User: How does a small helical binder grip a β-sheet surface where nonpolar side chains and exposed backbone groups lie among charged residues? The target is a DUF4286 domain-containing protein from Bacteroidota, and the binder has 92 residues.

Target sequence: MIIYNVTTKITNNIHDRWLQWIKEEHIPEVMDTGLFHDFRMCRLLEQDDKEGPTYVIQYYTDTLENYHTYLQEHAPELRQKSYEQFGNQFVAFRTVMQVV

Starting binder: NNKGKFDVEEVLEILEEIAEKQPDSDLLAQVRHFLKNYGNDAEEMEKLMELALNLMENFLEERGDEFVPREFLEEDVEWIRRILEVVRRARQ

Here is the predicted structure of the unmutated complex.
Amino acid sequence: MIIYNVTTKITNNIHDRWLQWIKEEHIPEVMDTGLFHDFRMCRLLEQDDKEGPTYVIQYYTDTLENYHTYLQEHAPELRQKSYEQFGNQFVAFRTVMQVV
Amino acid sequence: NNKGKFDVEEVLEILEEIAEKQPDSDLLAQVRHFLKNYGNDAEEMEKLMELALNLMENFLEERGDEFVPREFLEEDVEWIRRILEVVRRARQ
């Protein structure tokens, strides 16, 4: 099983708006690609949250092929929507992992 | 009147290095988006890079190998620091 992991730090002033958007718009759009069969969202604890909190979103799929399809065909558009909404108020990075 | 405006060419050179190694980099995409929409405002770029650095250094110091390969974090941190050097010079 493959995990597409997205770690995002956001500023305090967008926190409520970002939470609403991520849950109601972004995660559903990722799931609607049909390439991931489940997701999990967590807030990281024991972090320096002075400037804002850090969240992890994990999307689960069966193959690296599904993940690479997402990167090629969907990720550029969905990433652009995030930048249009929140600009310089967040940073994110992604990792791909295999359940062992 | 270049006070508070960083040298875009220096940043573009760093972005070319990122693109060669990690064409799908989130850092690359975010800095390109910044340049398109905010230009070369040094104060605003510094805020963004400080946020990114804070995120990545916390992972390296406390939990860096649980979710992210350490080598990728170290490369991103180095690129962020290079961008910060350009930006901070523009603010002096």
């Amino acid at each position: 099983m493959i995990i597409y992991n997205v770690t995002t730090k956001i500023t305090n002033n967008i926190h409520d708006r970002w939470l609403q958007w991520i849950k109601e718009e972004h995660i559903p759009e990722v799931m609607d690609t049909g390439l991931f069969h489940d997701f999990r969202m967590c807030r990281l604890l024991e972090q320096d949250d002075k400037e804002g909190p850090t969240y992890v979103i994990q999307y689960y799929t069966d193959t690296l092929e599904n993940y690479h399809t997402y990167l090629q065909e969907h990720a550029p558009e969905l990433r652009q929507k995030s930048y249009e909404q929140f600009g310089n108020q967040f940073v994110a990075f992604r990792t791909v992992m295999q359940v062992v | 009147n270049n006070k508070g405006k960083f040298d875009v060419e220096e940043v573009l050179e760093i972005l070319e290095e990122i693109a060669e190694k990690q064409p799908d980099s989130d850092l690359l995409a975010q800095v390109r988006h910044f340049l398109k929409n905010y230009g070369n405002d040094a104060e605003e770029m510094e805020k963004l890079m400080e946020l990114a650095l804070n995120l990545m250094e916390n992972f390296l110091e406390e939990r860096g190998d649980e979710f992210v390969p350490r080598e990728f974090l170290e490369e991103d941190v180095e690129w962020i620091r290079r961008i910060l050097e350009v930006v901070r010079r523009a603010r002096q």

Reply: It has to cover nonpolar surface while finding partners for the polar groups it shields from water. The starting design meets the sheet and a neighboring helix mainly through its second and third helices and two loops. Everything said here about binding, structures and outcomes alike, is computed rather than measured.

User: What does L51D do? The binder's Leu51, in helix 3, rests against the target's Lys9, Phe90 and Val91.

Reply: This candidate ranks lower, so the start remains the working design. Its binding pose is uncertain, but a short, charged carboxylate is probably a poor cover for that largely nonpolar patch.

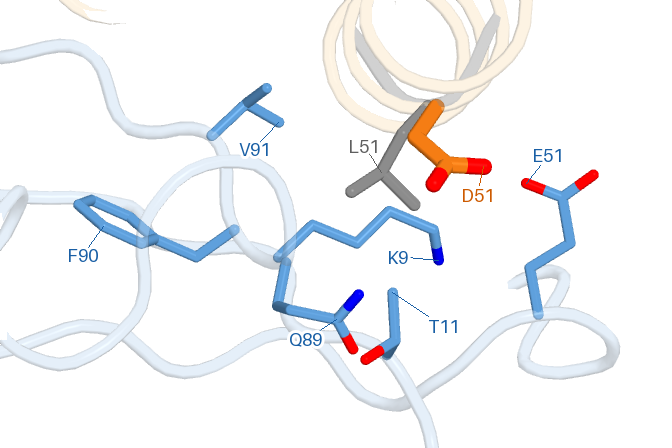
L51D laid onto the earlier design's pose, with the old side chain gray, the new one orange, and target residues including Lys9, Phe90 and Val91 blue. In every panel, a dashed line is a polar contact in that particular model; some don't hold up in repeat predictions, and the text doesn't count them.

User: And Q30L/L51D/R63V? Besides Leu51, this replaces Gln30 in helix 2, which touches target Tyr83 and hydrogen-bonds to the backbone of Gly87 and Phe90, and Arg63 in helix 3, which has no steady partner.

Reply: The predicted effect is negative, and no reliable pose emerges. Since L51D ranks lower by itself, little can be concluded about the other two substitutions.

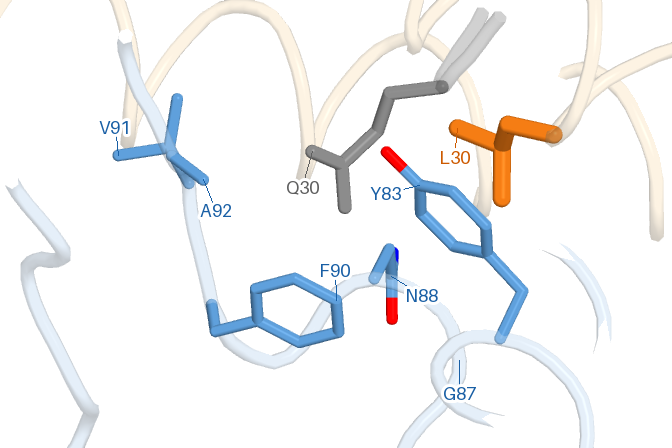
Q30L with target Tyr83, Gly87, Phe90 and Val91.

User: What about E62K? Glu62, in binder helix 3, only grazes the target's Glu46 and Gln47.

Reply: It ranks far higher and becomes the working design. Lys62 also just brushes those residues, but binder Asn58 now touches target Gln47 and hydrogen-bonds to it and to the Asp48 backbone. The likely reason is electrostatic: reversing a negative charge beside this acidic loop could relieve repulsion and let the helix settle against it.

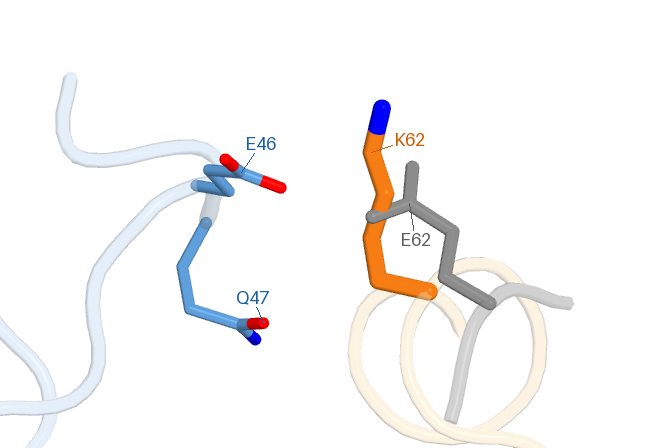
E62K beside target Glu46 and Gln47.

User: How does Q30L/N58H/F72M fare? Gln30 touches target Tyr83 and bonds to the Phe90 backbone, Asn58 holds target Gln47 and Asp48, and Phe72 in helix 4 skims target Arg94.

Reply: It ranks lower. Leu30 touches target Val91 without the backbone bond, His58 meets target Gln47 and bonds to the Glu46 backbone, and Met72 stays marginal. Binder Arg63 also loses hydrogen bonds to target Leu45 and Gln47. Losing the glutamine amide may matter, though no single substitution is isolated.

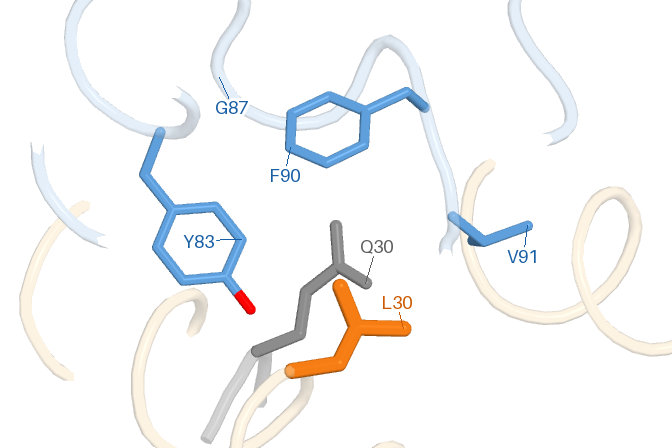
Q30L among target Tyr83, Gly87, Phe90 and Val91.

User: What of A29M/F34D/F59D? In helix 2, Ala29 touches target Arg79 and Phe34 touches target Asn88. In helix 3, Phe59 lies on target Thr7, Leu44 and Phe93.

Reply: The predicted effect is strongly negative, and the binder cannot be placed with confidence. Putting a charge where Phe59 covers nonpolar surface is a plausible cause, although either other change could contribute.

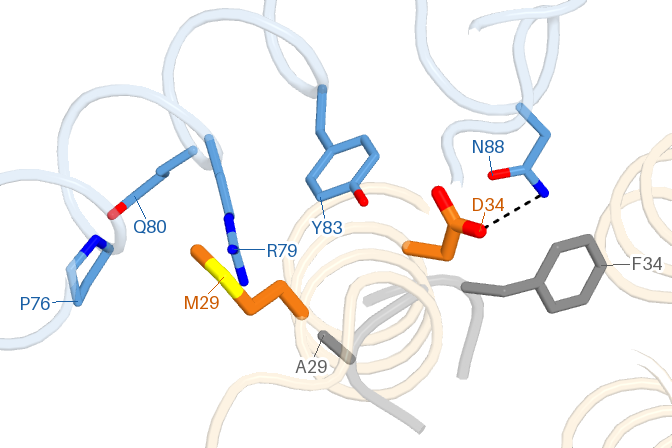
A29M and F34D with target Arg79, Tyr83 and Asn88.

User: And Y38D/L51A? Tyr38 in helix 2 leans on target Asn88, while Leu51 covers target Lys9, Thr11, Phe90 and Val91.

Reply: This pair ranks far lower, with no dependable pose. Alanine is probably too small to cover leucine's patch, but the cost of Y38D cannot be separated out.

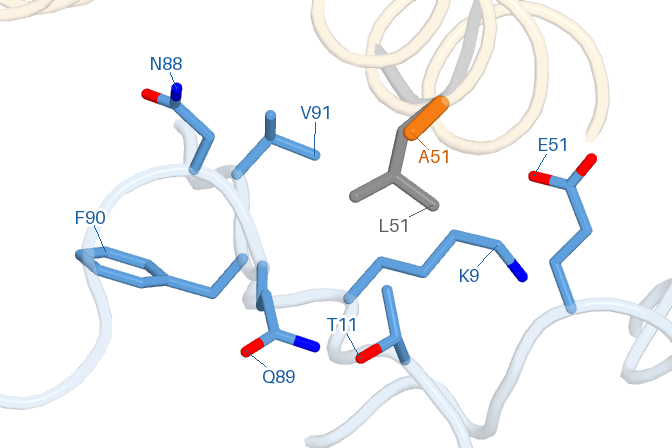
L51A laid onto the earlier design's pose, near target Lys9, Thr11, Phe90 and Val91.

User: What happens with A52S/M56R in helix 3? Ala52 touches target Val91, and Met56 makes no consistent contact.

Reply: The predicted effect is positive, and both substitutions join the working design. Ser52 still touches Val91, while Arg56 lies against target Phe93 and hydrogen-bonds to the Ala92 backbone. Binder Asp26 gains contact with those two residues as well. Arginine plausibly suits this strand because its long stem can pack while its tip reaches a carbonyl, though serine may share the credit.

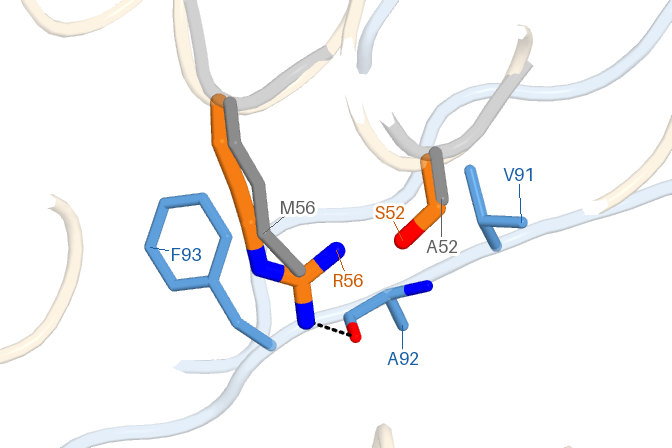
M56R and A52S with target Val91, Ala92 and Phe93.

User: How about Q30M/F72S? Gln30 now hydrogen-bonds with both Tyr83 and Phe90 of the target, and Phe72 rests on target Thr95.

Reply: That candidate ranks lower. Met30 touches target Tyr83 and Val91 but makes neither bond, and Ser72 has no steady contact. Both nonpolar replacements for Gln30 thus appear in lower-ranked candidates, which suggests that its amide is useful, although neither is tested alone.

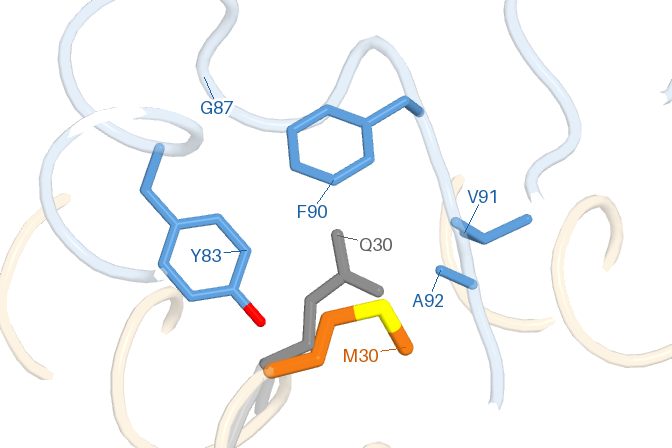
Q30M near target Tyr83, Phe90 and Val91.

User: What does D24P/F67I do in the binder's loops? Asp24 makes a backbone hydrogen bond to target Arg94. Phe67 makes one to target Thr95 and sits against Asn5, Val56 and Met97 on the target's sheet.

Reply: It has a large negative predicted effect. Pro24 loses steady contact, and Ile67 keeps only Met97. Proline restricts the backbone and lacks an amide hydrogen, while isoleucine lacks the ring's reach, so both loops may be compromised.

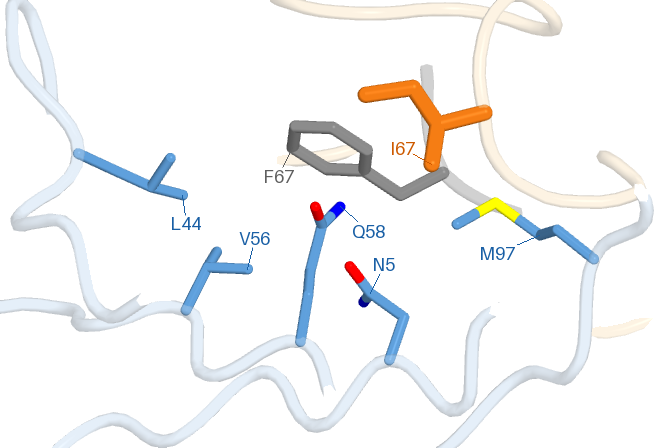
F67I with target Asn5, Val56 and Met97.

User: And K62Y/P69V? Lys62 brushes target Glu46 and Gln47, and the loop residue Pro69 only just reaches target Thr95.

Reply: The pair ranks far lower. Tyr62 and Val69 both make fuller contact with those same neighbors, so their packing does not explain the result. Losing the positive charge near the acidic loop, or proline's stiffening of the binder loop, may outweigh it.

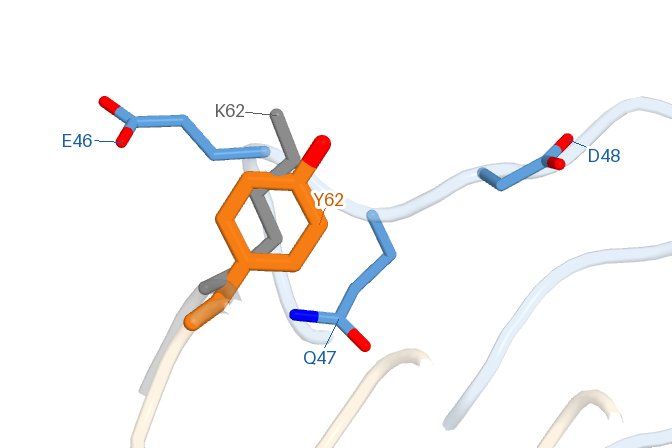
K62Y beside target Glu46, Gln47 and Asp48.

User: What about F67V alone, replacing the ring that spans target Asn5, Val56 and Met97?

Reply: The predicted effect is strongly negative. Val67 retains only Met97, and the backbone bond to target Thr95 disappears, just as with isoleucine. This isolates position 67: a large ring probably seats the loop so that its backbone can pair with the target's strand, which shorter, branched side chains fail to do.

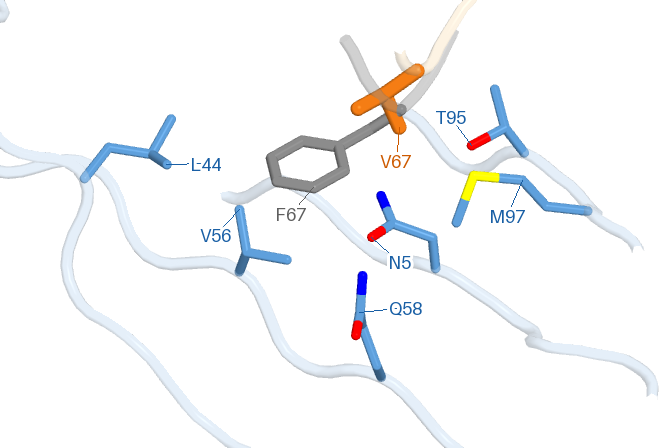
F67V with target Asn5, Val56, Thr95 and Met97.

User: And V68Y next door? Val68 touches the target's Phe93 and Thr95.

Reply: It ranks lower. Tyr68 keeps both partners, but binder Phe67 loses target Asn5 and Val56. The bulkier side chain may nudge the loop and unseat its neighbor.

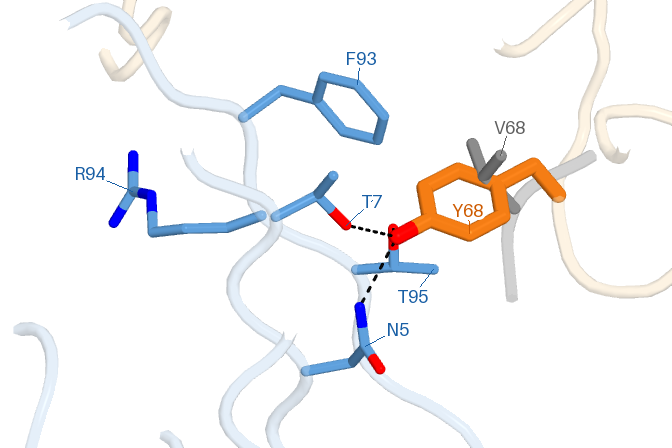
V68Y near target Asn5, Phe93 and Thr95.

User: How does H33Y/F34T/F59Q compare? His33 in helix 2 touches target Tyr83, Phe34 touches target Asn88, and Phe59 covers target Thr7, Leu44 and Phe93.

Reply: It ranks far lower than the working design. Tyr33 keeps Tyr83 and Thr34 hydrogen-bonds to Asn88. Gln59 bonds to target Gln47 and keeps Phe93, but gives up Thr7 and Leu44. New hydrogen bonds apparently do not repay the lost nonpolar packing. That reading also fits F59D, though both come with other substitutions.

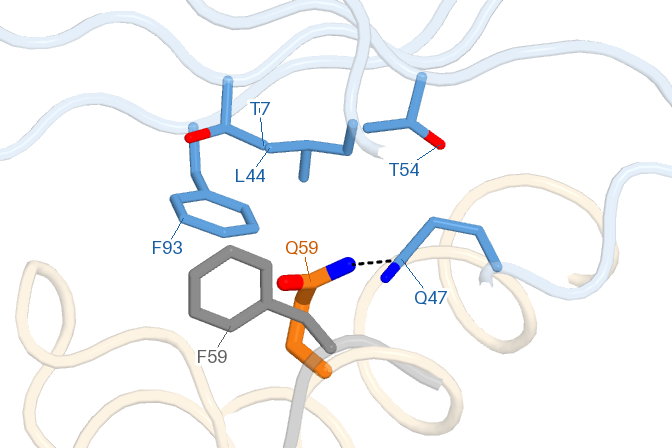
F59Q with target Thr7, Leu44, Gln47 and Phe93.

User: What of Y38N/R63Q? Tyr38 leans on target Asn88. Arg63 now touches target Leu44 and hydrogen-bonds to Gln47 and the Leu45 backbone.

Reply: The predicted effect is about neutral, and the working design stays. Asn38 hydrogen-bonds to Asn88, while Gln63 hardly reaches the target's loop. The original contacts seem dispensable, unless the two changes offset each other.

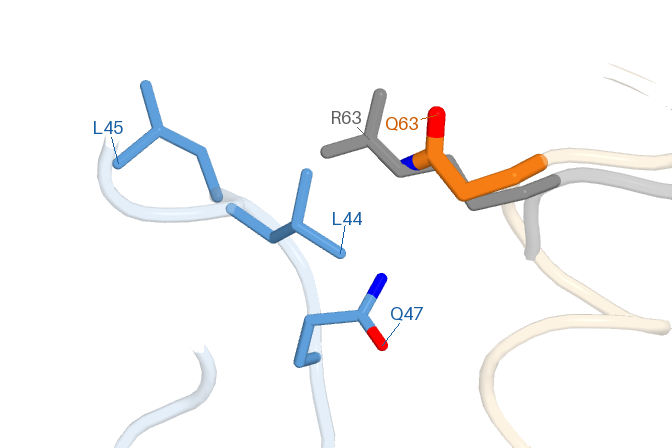
R63Q beside target Leu44, Leu45 and Gln47.

User: And H33F/R63H, with His33 starting on target Tyr83 and Arg63 on that same loop?

Reply: It ranks about level and is not carried forward. Phe33 touches target Gln80, Tyr83 and Glu84, and His63 keeps target Leu44 and the bond to Gln47. Position 63 again looks tolerant, and the broader contact at 33 brings no evident gain.

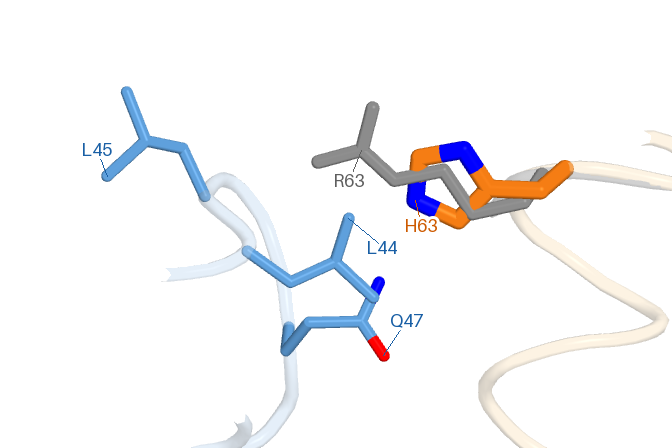
R63H with target Leu44, Leu45 and Gln47.

User: What does D24E/D26L/N54H do? Asp24 has its backbone bond to target Arg94. Asp26, in helix 2, forms salt bridges with target Arg79 and Arg94, bonds to the Arg94 backbone and touches Ala92 and Phe93. Asn54, in helix 3, hydrogen-bonds to target Lys9.

Reply: This candidate ranks higher and becomes the working design. Glu24 keeps the backbone bond, forms its own salt bridge with Arg94 and touches target Leu71. Leu26 lies along target Ala92, Phe93 and Arg94, and His54 switches to a hydrogen bond with target Glu51. The longer glutamate may take over charge pairing while leucine covers the strand, but the individual contributions are unresolved.

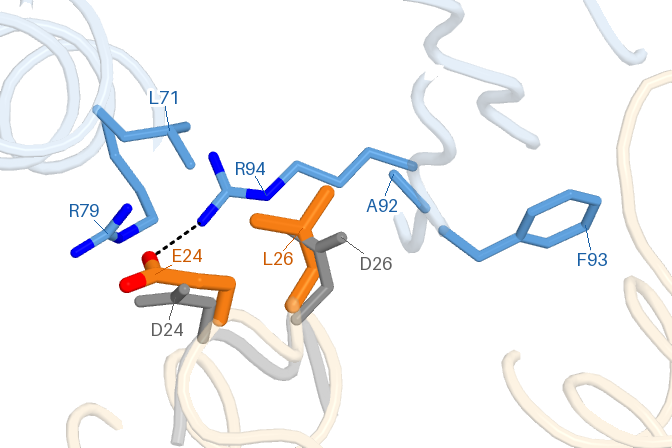
D26L and D24E with target Leu71, Arg79, Ala92, Phe93 and Arg94.

User: How about R56F? Arg56 bonds to the target's Ala92 backbone and lies against Phe93.

Reply: The predicted effect is negative, and large. Phe56 still touches Phe93, but its side chain cannot donate a hydrogen bond. Neither can the original methionine, so arginine's polar tip, through that bond or its charge, is probably what counts here.

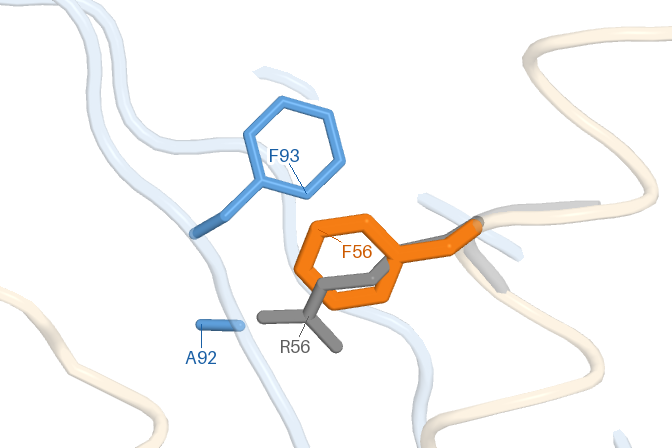
R56F beside target Ala92 and Phe93.

User: And L51V/F67V? Leu51 touches target Lys9, Glu51, Phe90 and Val91, while Phe67 spans target Asn5, Val56 and Met97 and bonds to Thr95.

Reply: It ranks far lower, and its pose is too uncertain to read. F67V alone already carries a large penalty, so this says little about valine at 51.

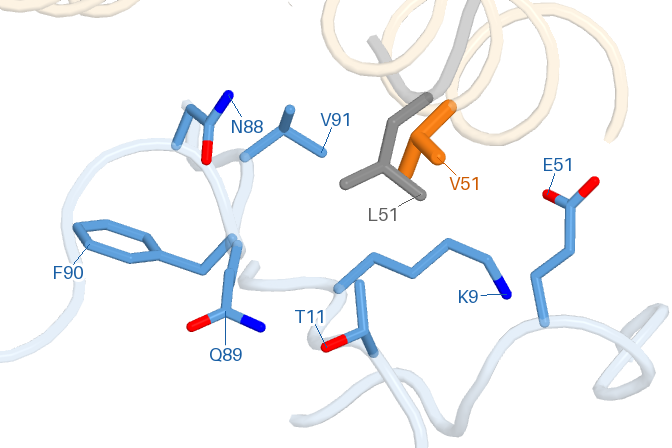
L51V near target Lys9, Glu51, Phe90 and Val91.

User: Which design comes out best overall?

Reply: The one carrying D24E/D26L/A52S/N54H/M56R/E62K, which ranks far higher than the start and has a confidently predicted interface.

Final sequence: NNKGKFDVEEVLEILEEIAEKQPESLLLAQVRHFLKNYGNDAEEMEKLMELSLHLRENFLEKRGDEFVPREFLEEDVEWIRRILEVVRRARQ

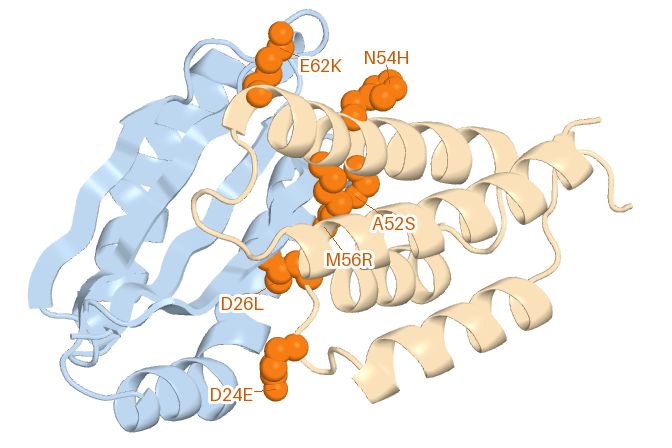
The whole final complex, with the target pale blue, the binder pale orange and the side chains that differ from the start as orange spheres.

User: So what does this target want from a binder?

Reply: The predictions favor nonpolar cover for the sheet. That means an aromatic ring at binder position 67 over target Asn5, Val56 and Met97, a compact valine at 68, and leucine at 51 against target Phe90 and Val91. Phenylalanine at 59 probably belongs here too, though the evidence comes from combined substitutions.

Around that core they favor arginine at 56, reaching the target's Ala92 backbone, and lysine at 62, near its acidic loop. With less certainty, they favor glutamine at 30 for hydrogen bonding to the target's backbone, and glutamate at 24 together with leucine at 26 and histidine at 54. Positions 33, 38 and 63 appear more forgiving.

They disfavor charged or polar replacements in the nonpolar core, smaller branched residues at 67, tyrosine's bulk at 68, a purely nonpolar side chain at 56 and an acid at 62.